Substitutions in a minibinder against a LysR-type helix-turn-helix domain

The binder covered a patch of target helices bearing an exposed tyrosine and tryptophan, along with a neighboring strand and a glycine-rich, positively charged loop. The target was an HTH lysR-type domain-containing protein from Pseudomonadota. Every structure and every effect on binding described here was computed, and none was measured.

Target sequence: MASIRIAARVISKGERAFGPGKADLLEHIVAEGSISKAAKAMDMSYSRAWQLVEAMNAAFRKPLVEASTGGRKGGGAVLTRAGEEVLEMFRKMEKRLNEDADAYLAEFEKRLR

Starting binder sequence: MKEKFMKQLEELEAKVAEARATNASDEELAALNREIKQFFMEVSDVIEGINDSEEVDQLFEWIFFALTQPKPTAENLEDAAEAIREAIELMD

The predicted pose of the binder on its target:
Amino acid sequence: MASIRIAARVISKGERAFGPGKADLLEHIVAEGSISKAAKAMDMSYSRAWQLVEAMNAAFRKPLVEASTGGRKGGGAVLTRAGEEVLEMFRKMEKRLNEDADAYLAEFEKRLR
Amino acid sequence: MKEKFMKQLEELEAKVAEARATNASDEELAALNREIKQFFMEVSDVIEGINDSEEVDQLFEWIFFALTQPKPTAENLEDAAEAIREAIELMD
């Protein structure tokens, strides 16, 4: 059974400001409340996850992720309001793009082995 | 490897102590913050391969908090260094 999958990336000043991997990381941060646990869930090193968070926070006018308060035993990470908005907007865009792409699925199925 | 990291950390701790003693500028503290963060990125990769406990996770999140303040202070950098030391001590 065939399917079409679009991968979209937001490019700003020649660099990848946002995309599917960063969106996935934000969702895992929401689910886990922790960058370390989010990274583990994605089979990604902690240092790589931190670098992605920093890249996102630098690329947007407002940071998308911030440290949560709670002291040494209650620390973690959360999305800011900007992070929630960017993630929601990106997922809505992906949904619309994939829905539009489905119109072409029958044409590819006619031509696929 | 633990000993190597501890020596590197001692050098950073000395820089933080000097920064506090001399009332270092915001720019100097930001530069030191970046230096400590770079060191921690290397250390965290090694620690993950040895110790994957919740205690390590909590230290990593505290270090993230301490090193991502909008305007780092010498106390923030001291807190980060202390937590990095604890994380290194959890290497088996």
């Amino acid at each position: 059974m065939a399917s079409i999958r679009i991968a979209a990336r937001v490019i700003s000043k020649g660099e990848r400001a946002f995309g599917p991997g960063k969106a996935d990381l934000l969702e895992h941060i929401v689910a886990e409340g922790s960058i370390s646990k989010a990274a583990k869930a994605m089979d990604m090193s902690y240092s790589r996850a931190w670098q992605l968070v920093e890249a996102m926070n630098a690329a947007f006018r407002k940071p998308l992720v911030e440290a949560s308060t709670g002291g040494r035993k209650g620390g973690g990470a959360v999305l800011t309001r900007a992070g929630e908005e960017v993630l929601e907007m990106f997922r809505k865009m992906e949904k619309r793009l994939n829905e539009d792409a489905d119109a072409y699925l029958a044409e590819f199925e006619k031509r696929l082995r | 490897m633990k000993e190597k990291f501890m020596k590197q950390l001692e050098e950073l701790e000395a820089k933080v102590a000097e920064a506090r003693a001399t009332n270092a500028s915001d720019e100097e503290l930001a530069a030191l913050n970046r230096e400590i963060k770079q060191f921690f990125m290397e250390v965290s990769d090694v620690i993950e391969g040895i110790n994957d406990s919740e205690e390590v996770d909590q230290l990593f999140e505290w270090i993230f908090f301490a090193l991502t303040q909008p305007k780092p202070t010498a106390e923030n950098l001291e807190d980060a260094a202390e937590a990095i030391r604890e994380a290194i001590e959890l290497m088996d």

At the start, binder helices 2 and 3 lay around the target's Y46 and W50, with acidic side chains reaching toward nearby serines and basic residues. Each variant was built on the running best and compared with it. All substitutions were in the binder.

The first variant was F40G/M41H/E61L. In helix 2, F40 had rested on the target's Y46 and W50, and M41 on its S47 and W50. E61, in helix 3, had hydrogen-bonded to the target's S34 and the backbone of I35 and S36. The prediction flagged a large loss of affinity. No reliable binding arrangement emerged, perhaps because an aromatic ring and a hydrogen-bond acceptor were removed together. The starting design was kept.

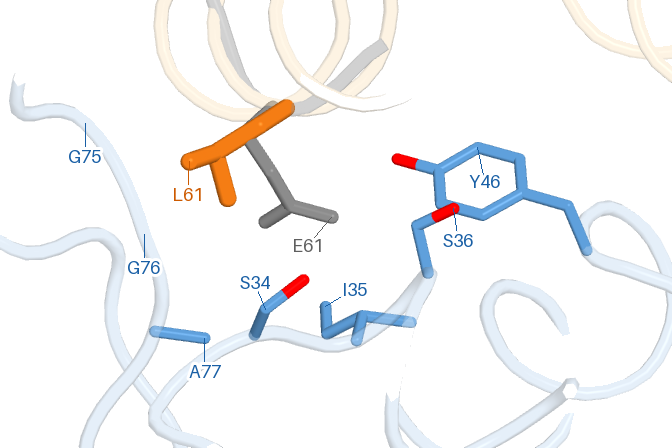
E61L near the target's S34, I35 and S36, with the variant laid onto the earlier design's pose, the old side chain gray, the new one orange and target residues blue. Only one of the repeated predictions is pictured each time, with dashes for its possible hydrogen bonds; the discussion ignores those that don't recur across predictions.

M41F/E61D/F64Y revisited M41 and E61 and changed F64, which had sat in helix 3 against the target's I35, W50, V53 and A67. Following these substitutions, predicted binding was enhanced. F41 additionally reached the target's Q51, the shorter D61 kept the glutamate's hydrogen bonds and met G75, and Y64 stayed on I35, W50 and V53. Broader packing and a less flexible acid may both have helped. This became the running best.

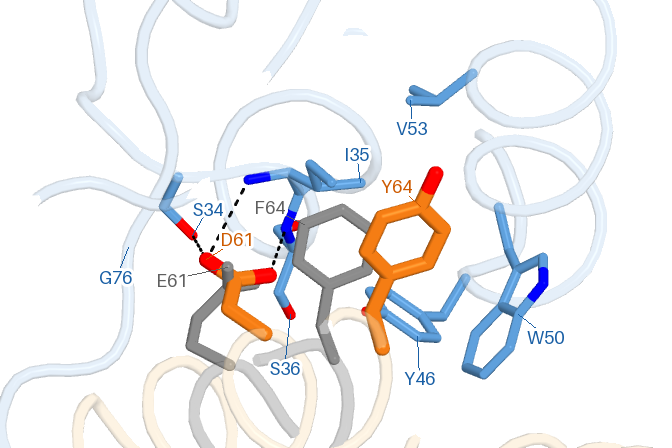
E61D and F64Y with the target's S34, I35, S36, W50 and V53.

In D52T/I63V/F65T, the binder's loop residue D52 had formed a salt bridge with the target's K40. In helix 3, I63 had grazed the target's W50, and F65 had covered its I35, E66, A67 and A77. With these changes, the binder was expected to bind better. T52 hydrogen-bonded to K40 through its backbone, V63 settled against W50, and T65 bonded to the backbone of G76. A small polar residue plausibly suited that glycine-rich loop. The binder's W62 and E86 also gained the target's K73, although D61 lost its backbone partners. All three were carried forward.

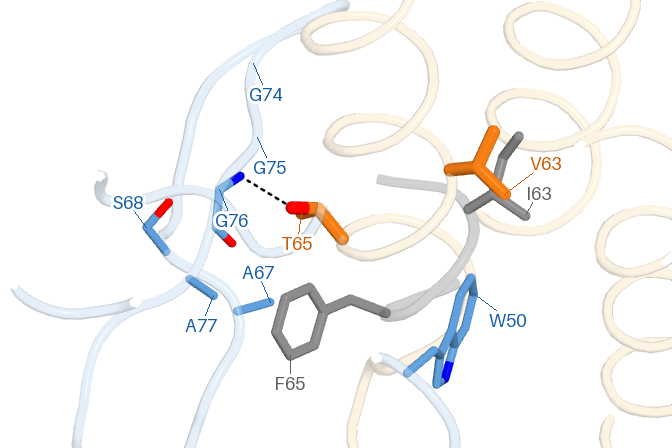
F65T and I63V with the target's W50, A67, G75 and G76.

Next came S44K/W62F/E82P. S44 in helix 2 had brushed the target's Y46 and S47, W62 in helix 3 had lain along its R72 and K73, and E82 in helix 4 had paired with R72. Introducing them brought a steep decline in predicted binding. The complex could not be modelled convincingly. A smaller ring and a lost charge may have loosened the hold on the basic loop, and proline may have disturbed helix 4.

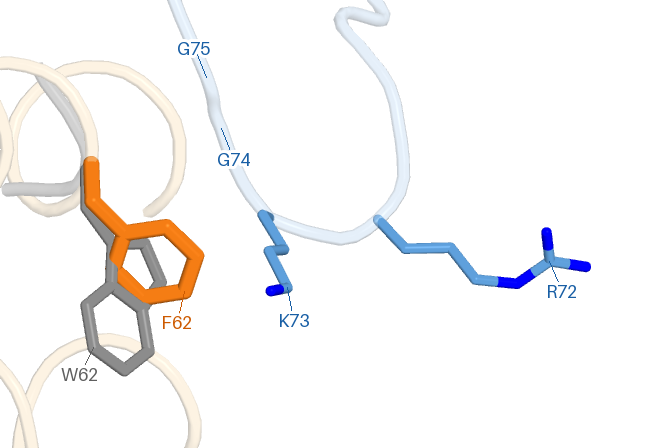
W62F beside the target's R72 and K73.

F60I/L67V/D79R changed F60 in helix 3, which had leaned on the target's S36 and Y46, along with L67, against the target's W50, and D79, paired with its R72. Against the running best, the computed outcome was strongly negative for binding. The binder found no dependable placement. Isoleucine and valine probably fitted the aromatic patch less well, while arginine put a positive charge near R72.

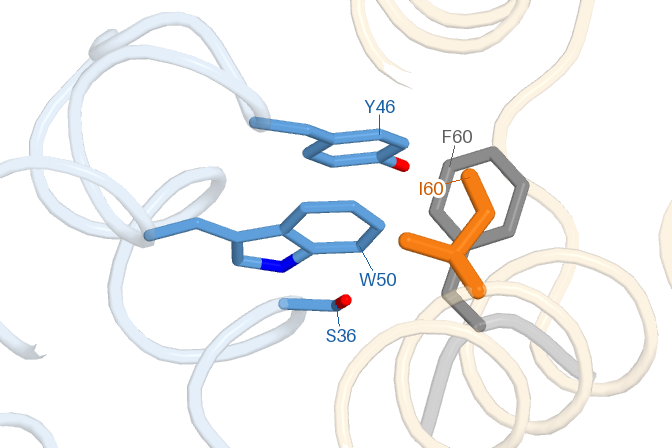
F60I with the target's S36, Y46 and W50.

K37R/S44P/F60Y altered S44 and F60 again, plus K37 in helix 2, which had touched the target's W50 and paired with its E54. This form was predicted to grip much less tightly. R37 kept the salt bridge but left W50, and Y60 preserved the phenylalanine's contacts. P44 made no lasting contact, and the binder's nearby D45 and E48 lost their hydrogen bonds to the target, suggesting that proline distorted helix 2.

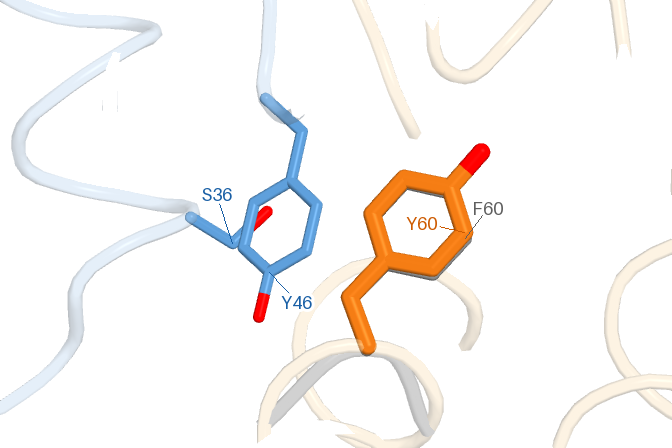
F60Y with the target's S36 and Y46.

In D61S/Y64H/E82R, D61 had bonded to the target's S34, Y64 had contacted its I35, W50 and A67, and E82 had paired with its R72. The model flagged a major drop in affinity. S61 only skimmed the surface, H64 lost A67, and R82 sat close to the like-charged R72. Lost hydrogen bonding, thinner packing and repulsion were all plausible causes.

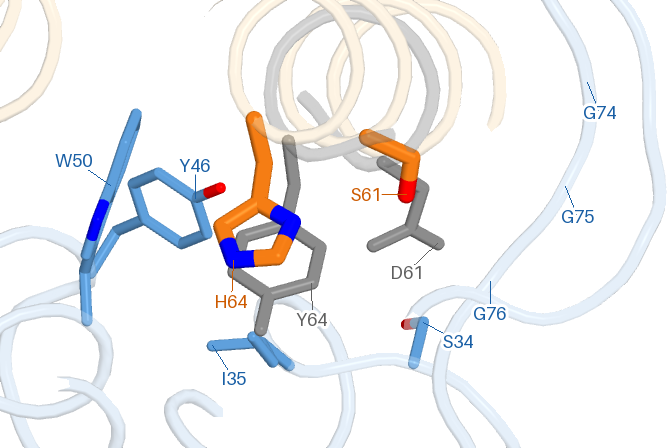
Y64H and D61S with the target's S34, I35, W50 and G76.

F40K/Y64F/E82D replaced the binder's rings on either side of the target's W50 and shortened the acid paired with its R72. After these substitutions, modelled binding was greatly reduced. No trustworthy complex formed. Phenylalanine at 64 had been accommodated in the starting design, so suspicion fell more on the lysine, a charge placed against an aromatic surface.

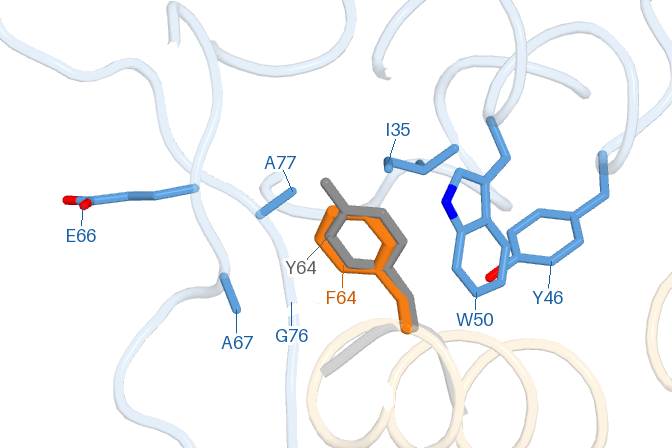
Y64F with the target's I35, W50 and A67.

F41M/D57E/D61E changed F41, on the target's S47, W50 and Q51, and two helix 3 aspartates. D57 had bonded to the target's S36 and paired with its K40, and D61 had bonded to its S34. So altered, the binder was predicted to bind far worse. M41 lost Q51, and E57 paired with both target lysines, K37 and K40, but lost the S36 hydrogen bond. E61 gained backbone bonds. Extra polar contacts apparently did not make up for a poorer fit.

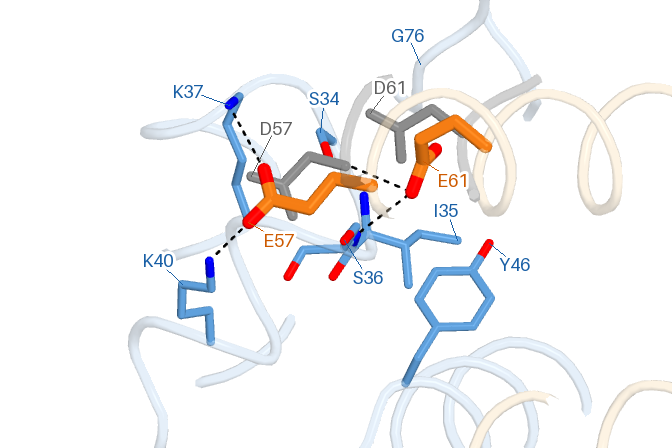
D61E and D57E with the target's S34, S36, K37 and K40.

In K37N/V63W/E86D, the binder's K37 had paired with the target's E54, V63 had touched its W50, and E86 in helix 4 had paired with its K73. Introducing this set gave a sharp fall in predicted binding. N37 lost the salt bridge, while D86 kept its own. W63 lay against the target's Y46 instead, and the binder's F40 and T68 came away from W50, suggesting that the bulky ring crowded the interface.

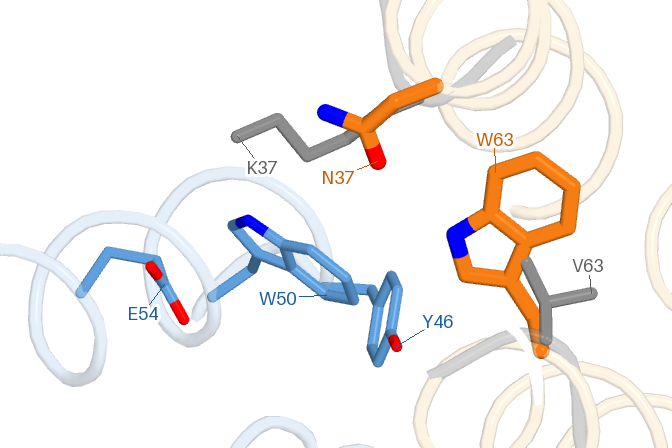
K37N and V63W with the target's Y46, W50 and E54.

F41M/F60W/D61L changed residues that had met the target at W50 and Q51, at S36 and Y46, and at S34, respectively. Relative to the running best, the computed result was heavily unfavorable. No credible binding mode remained. As in the first variant, leucine at 61 could offer no side-chain hydrogen bond, although the other substitutions may have contributed.

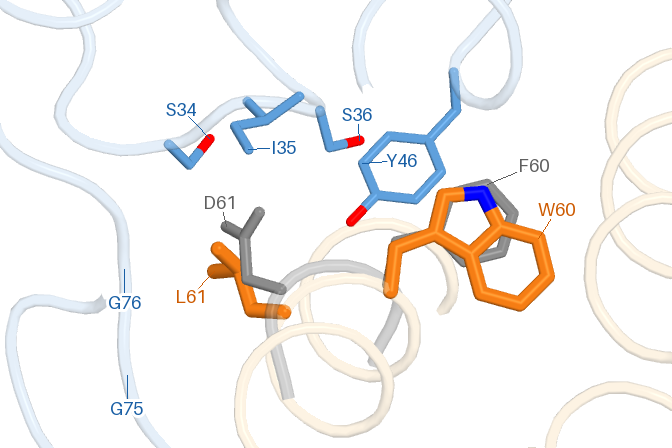
D61L and F60W with the target's S34, I35, S36 and Y46.

In D45H/D57Q/W62Q, D45 in helix 2 had hydrogen-bonded to the target's S47, D57 had held its S36 and K40, and W62 had lain on its R72 and K73. This version was expected to hold the target less tightly. H45 and Q62 had no persistent partners, and Q57 merely rested on S36. Removing two acids and an aromatic ring probably weakened the attraction to this basic surface.

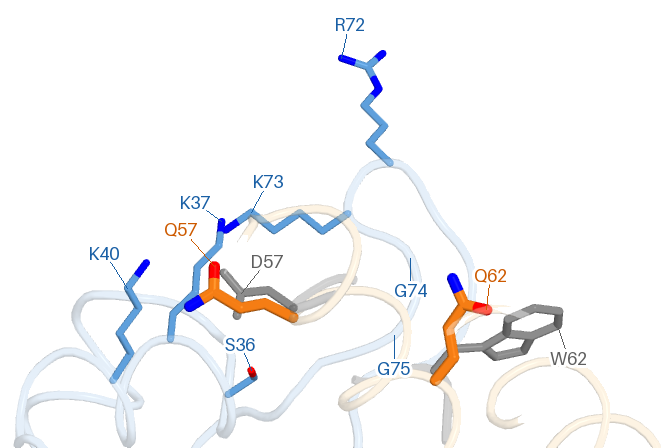
D57Q and W62Q with the target's S36, K40, R72 and K73.

L12Y/T68S changed L12 in helix 1, which had no regular contact with the target, and T68, a loop residue against the target's W50. The prediction flagged a gain in affinity. Y12 also stayed off the target, and S68 only brushed W50 and A67. Elsewhere, the binder's S44 met Y46 and D61 regained the backbone of I35 and S36, while F40 left W50. The binder may have reseated itself, but the contacts did not show which substitution mattered. Both entered the running best.

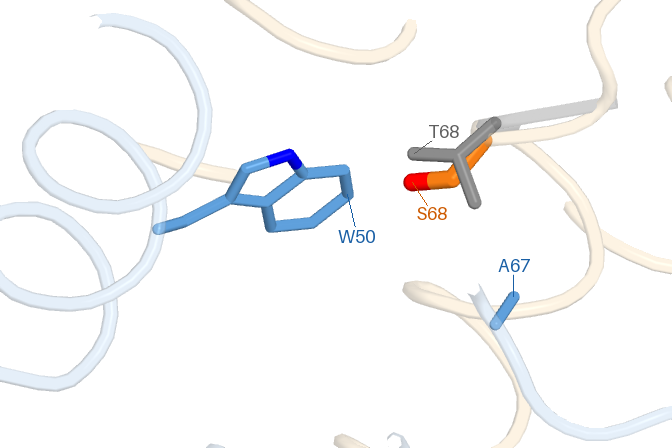
T68S with the target's W50 and A67.

In S53T/F60W/E82T, the loop residue S53 had grazed the target's K40, F60 had lain on its S36 and Y46, and E82 had paired with its R72. Following these changes, predicted binding was much diminished. T53 and W60 made the same contacts as their predecessors, but T82 lost the salt bridge and D61 lost its backbone partners. The larger ring may have shifted helix 3.

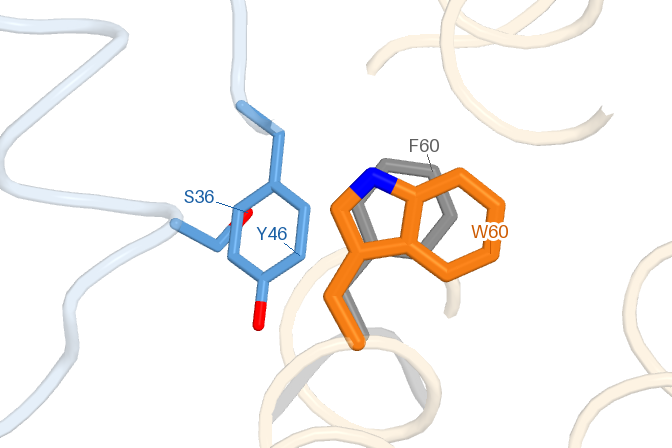
F60W with the target's S36 and Y46.

F40H/D61E changed F40, now resting on the target's Y46, and D61, bonded to its S34 and the backbone of I35 and S36. With this pair, the binder was expected to bind considerably worse. H40 touched both Y46 and W50, and E61 kept the hydrogen bonds but left G75 and G76. These modest differences did not explain so large a loss, though histidine's polarity may have counted against it.

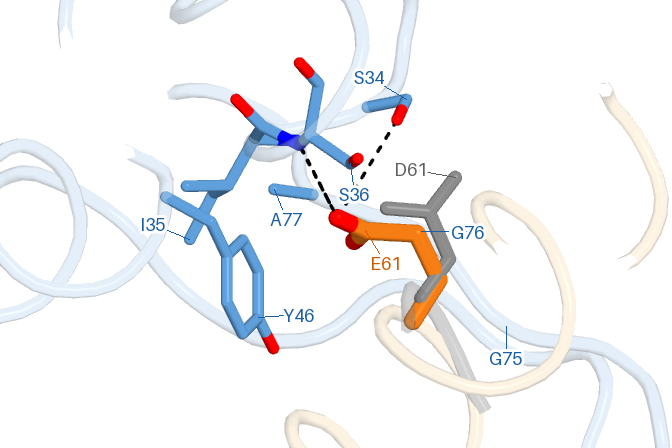
D61E with the target's S34, I35, S36, G75 and G76.

F40L/E82P/E86Y replaced the ring on the target's Y46 and the helix 4 acids paired with its R72 and K73. Introducing them produced a large decline in modelled binding. L40 touched W50 instead of Y46, neither P82 nor Y86 engaged the target, and the binder's W62 slipped off R72. Release of the basic loop was a likely contributor.

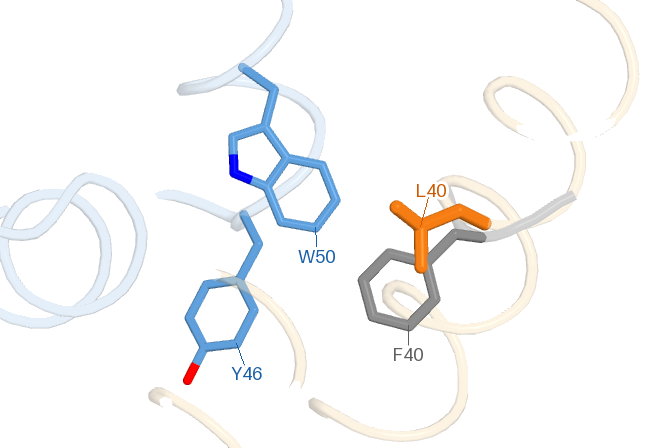
F40L with the target's Y46 and W50.

In E48Y/D57E/E86N, E48 in helix 2 had bonded to the backbone of the target's Y46, D57 had held its S36 and K40, and E86 had paired with its K73. Compared with the running best, the computed effect on binding was strongly adverse. Y48 bonded to the backbone of S36 instead, E57 kept the K40 salt bridge, and N86 lost contact. The binder's W62 and E82 also left R72, so the substitutions seemed to have displaced several anchors.

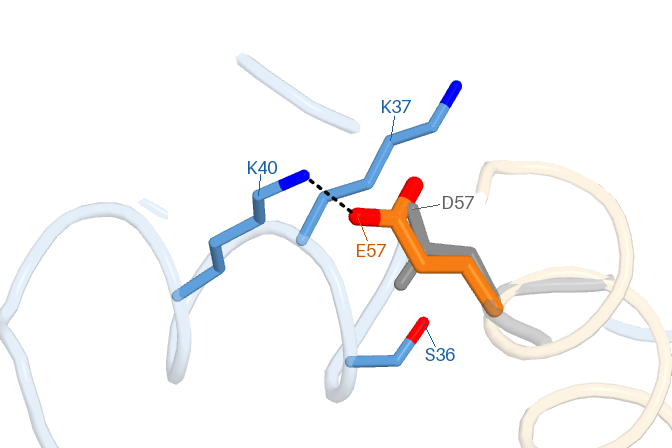
D57E with the target's S36, K37 and K40.

D57W/S68W changed the aspartate holding the target's S36 and K40, and the serine near its W50 and A67. This form was predicted to grip far more weakly. It could not be placed on the target with confidence. The large rings may not have fitted, and W57 offered no charge for the lysine.

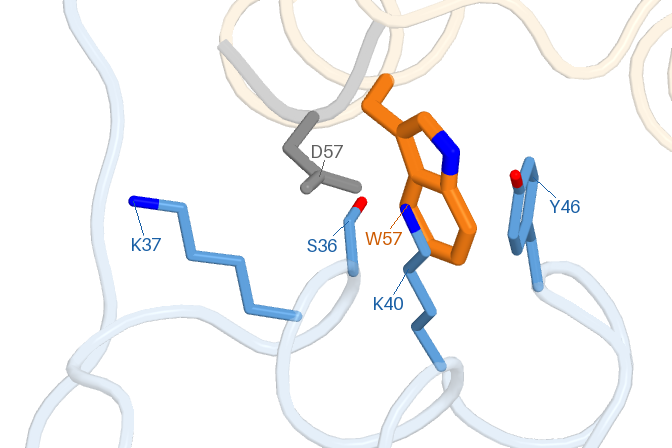
D57W with the target's S36, K37, K40 and Y46.

The best design overall was the one reached with L12Y/T68S, carrying L12Y/M41F/D52T/E61D/I63V/F64Y/F65T/T68S in all. It was predicted to bind far better than the start, with a confidently modelled interface.

Final binder sequence: MKEKFMKQLEEYEAKVAEARATNASDEELAALNREIKQFFFEVSDVIEGINTSEEVDQLFDWVYTALSQPKPTAENLEDAAEAIREAIELMD

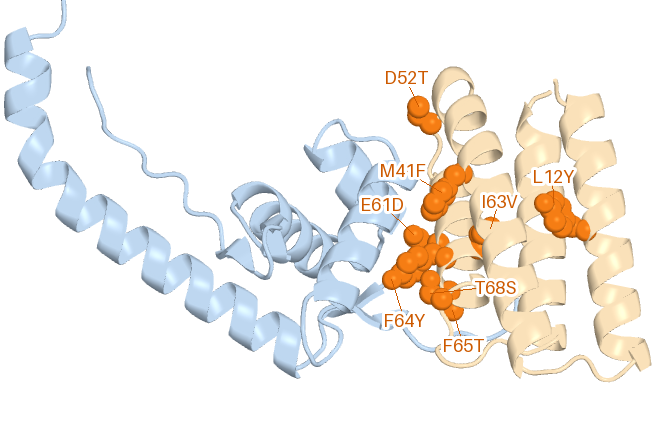
The final complex, with the target pale blue, the binder pale orange and side chains that differ from the start shown as orange spheres.

Because substitutions always came in groups, preferences at single positions remained inferences. The predictions favored a nonpolar cradle for the target's Y46 and W50, with binder F40 and F60 on the tyrosine and F41, V63, Y64 and L67 on the tryptophan. They favored short acids at binder positions 57 and 61, facing the target's S34, S36 and K40. For the glycine-rich loop, they favored a small hydrogen-bonding residue at binder position 65, with W62, E82 and E86 holding the target's R72 and K73. At the rim, binder K37, D45 and E48 supplied polar partners for the target's E54, S47 and Y46 backbone. The predictions disfavored designs that replaced F40 or F60, lengthened or neutralized the short acids, put proline in the contacting helices, placed positive charge near the target's R72, or added tryptophan at binder positions 57, 63 or 68.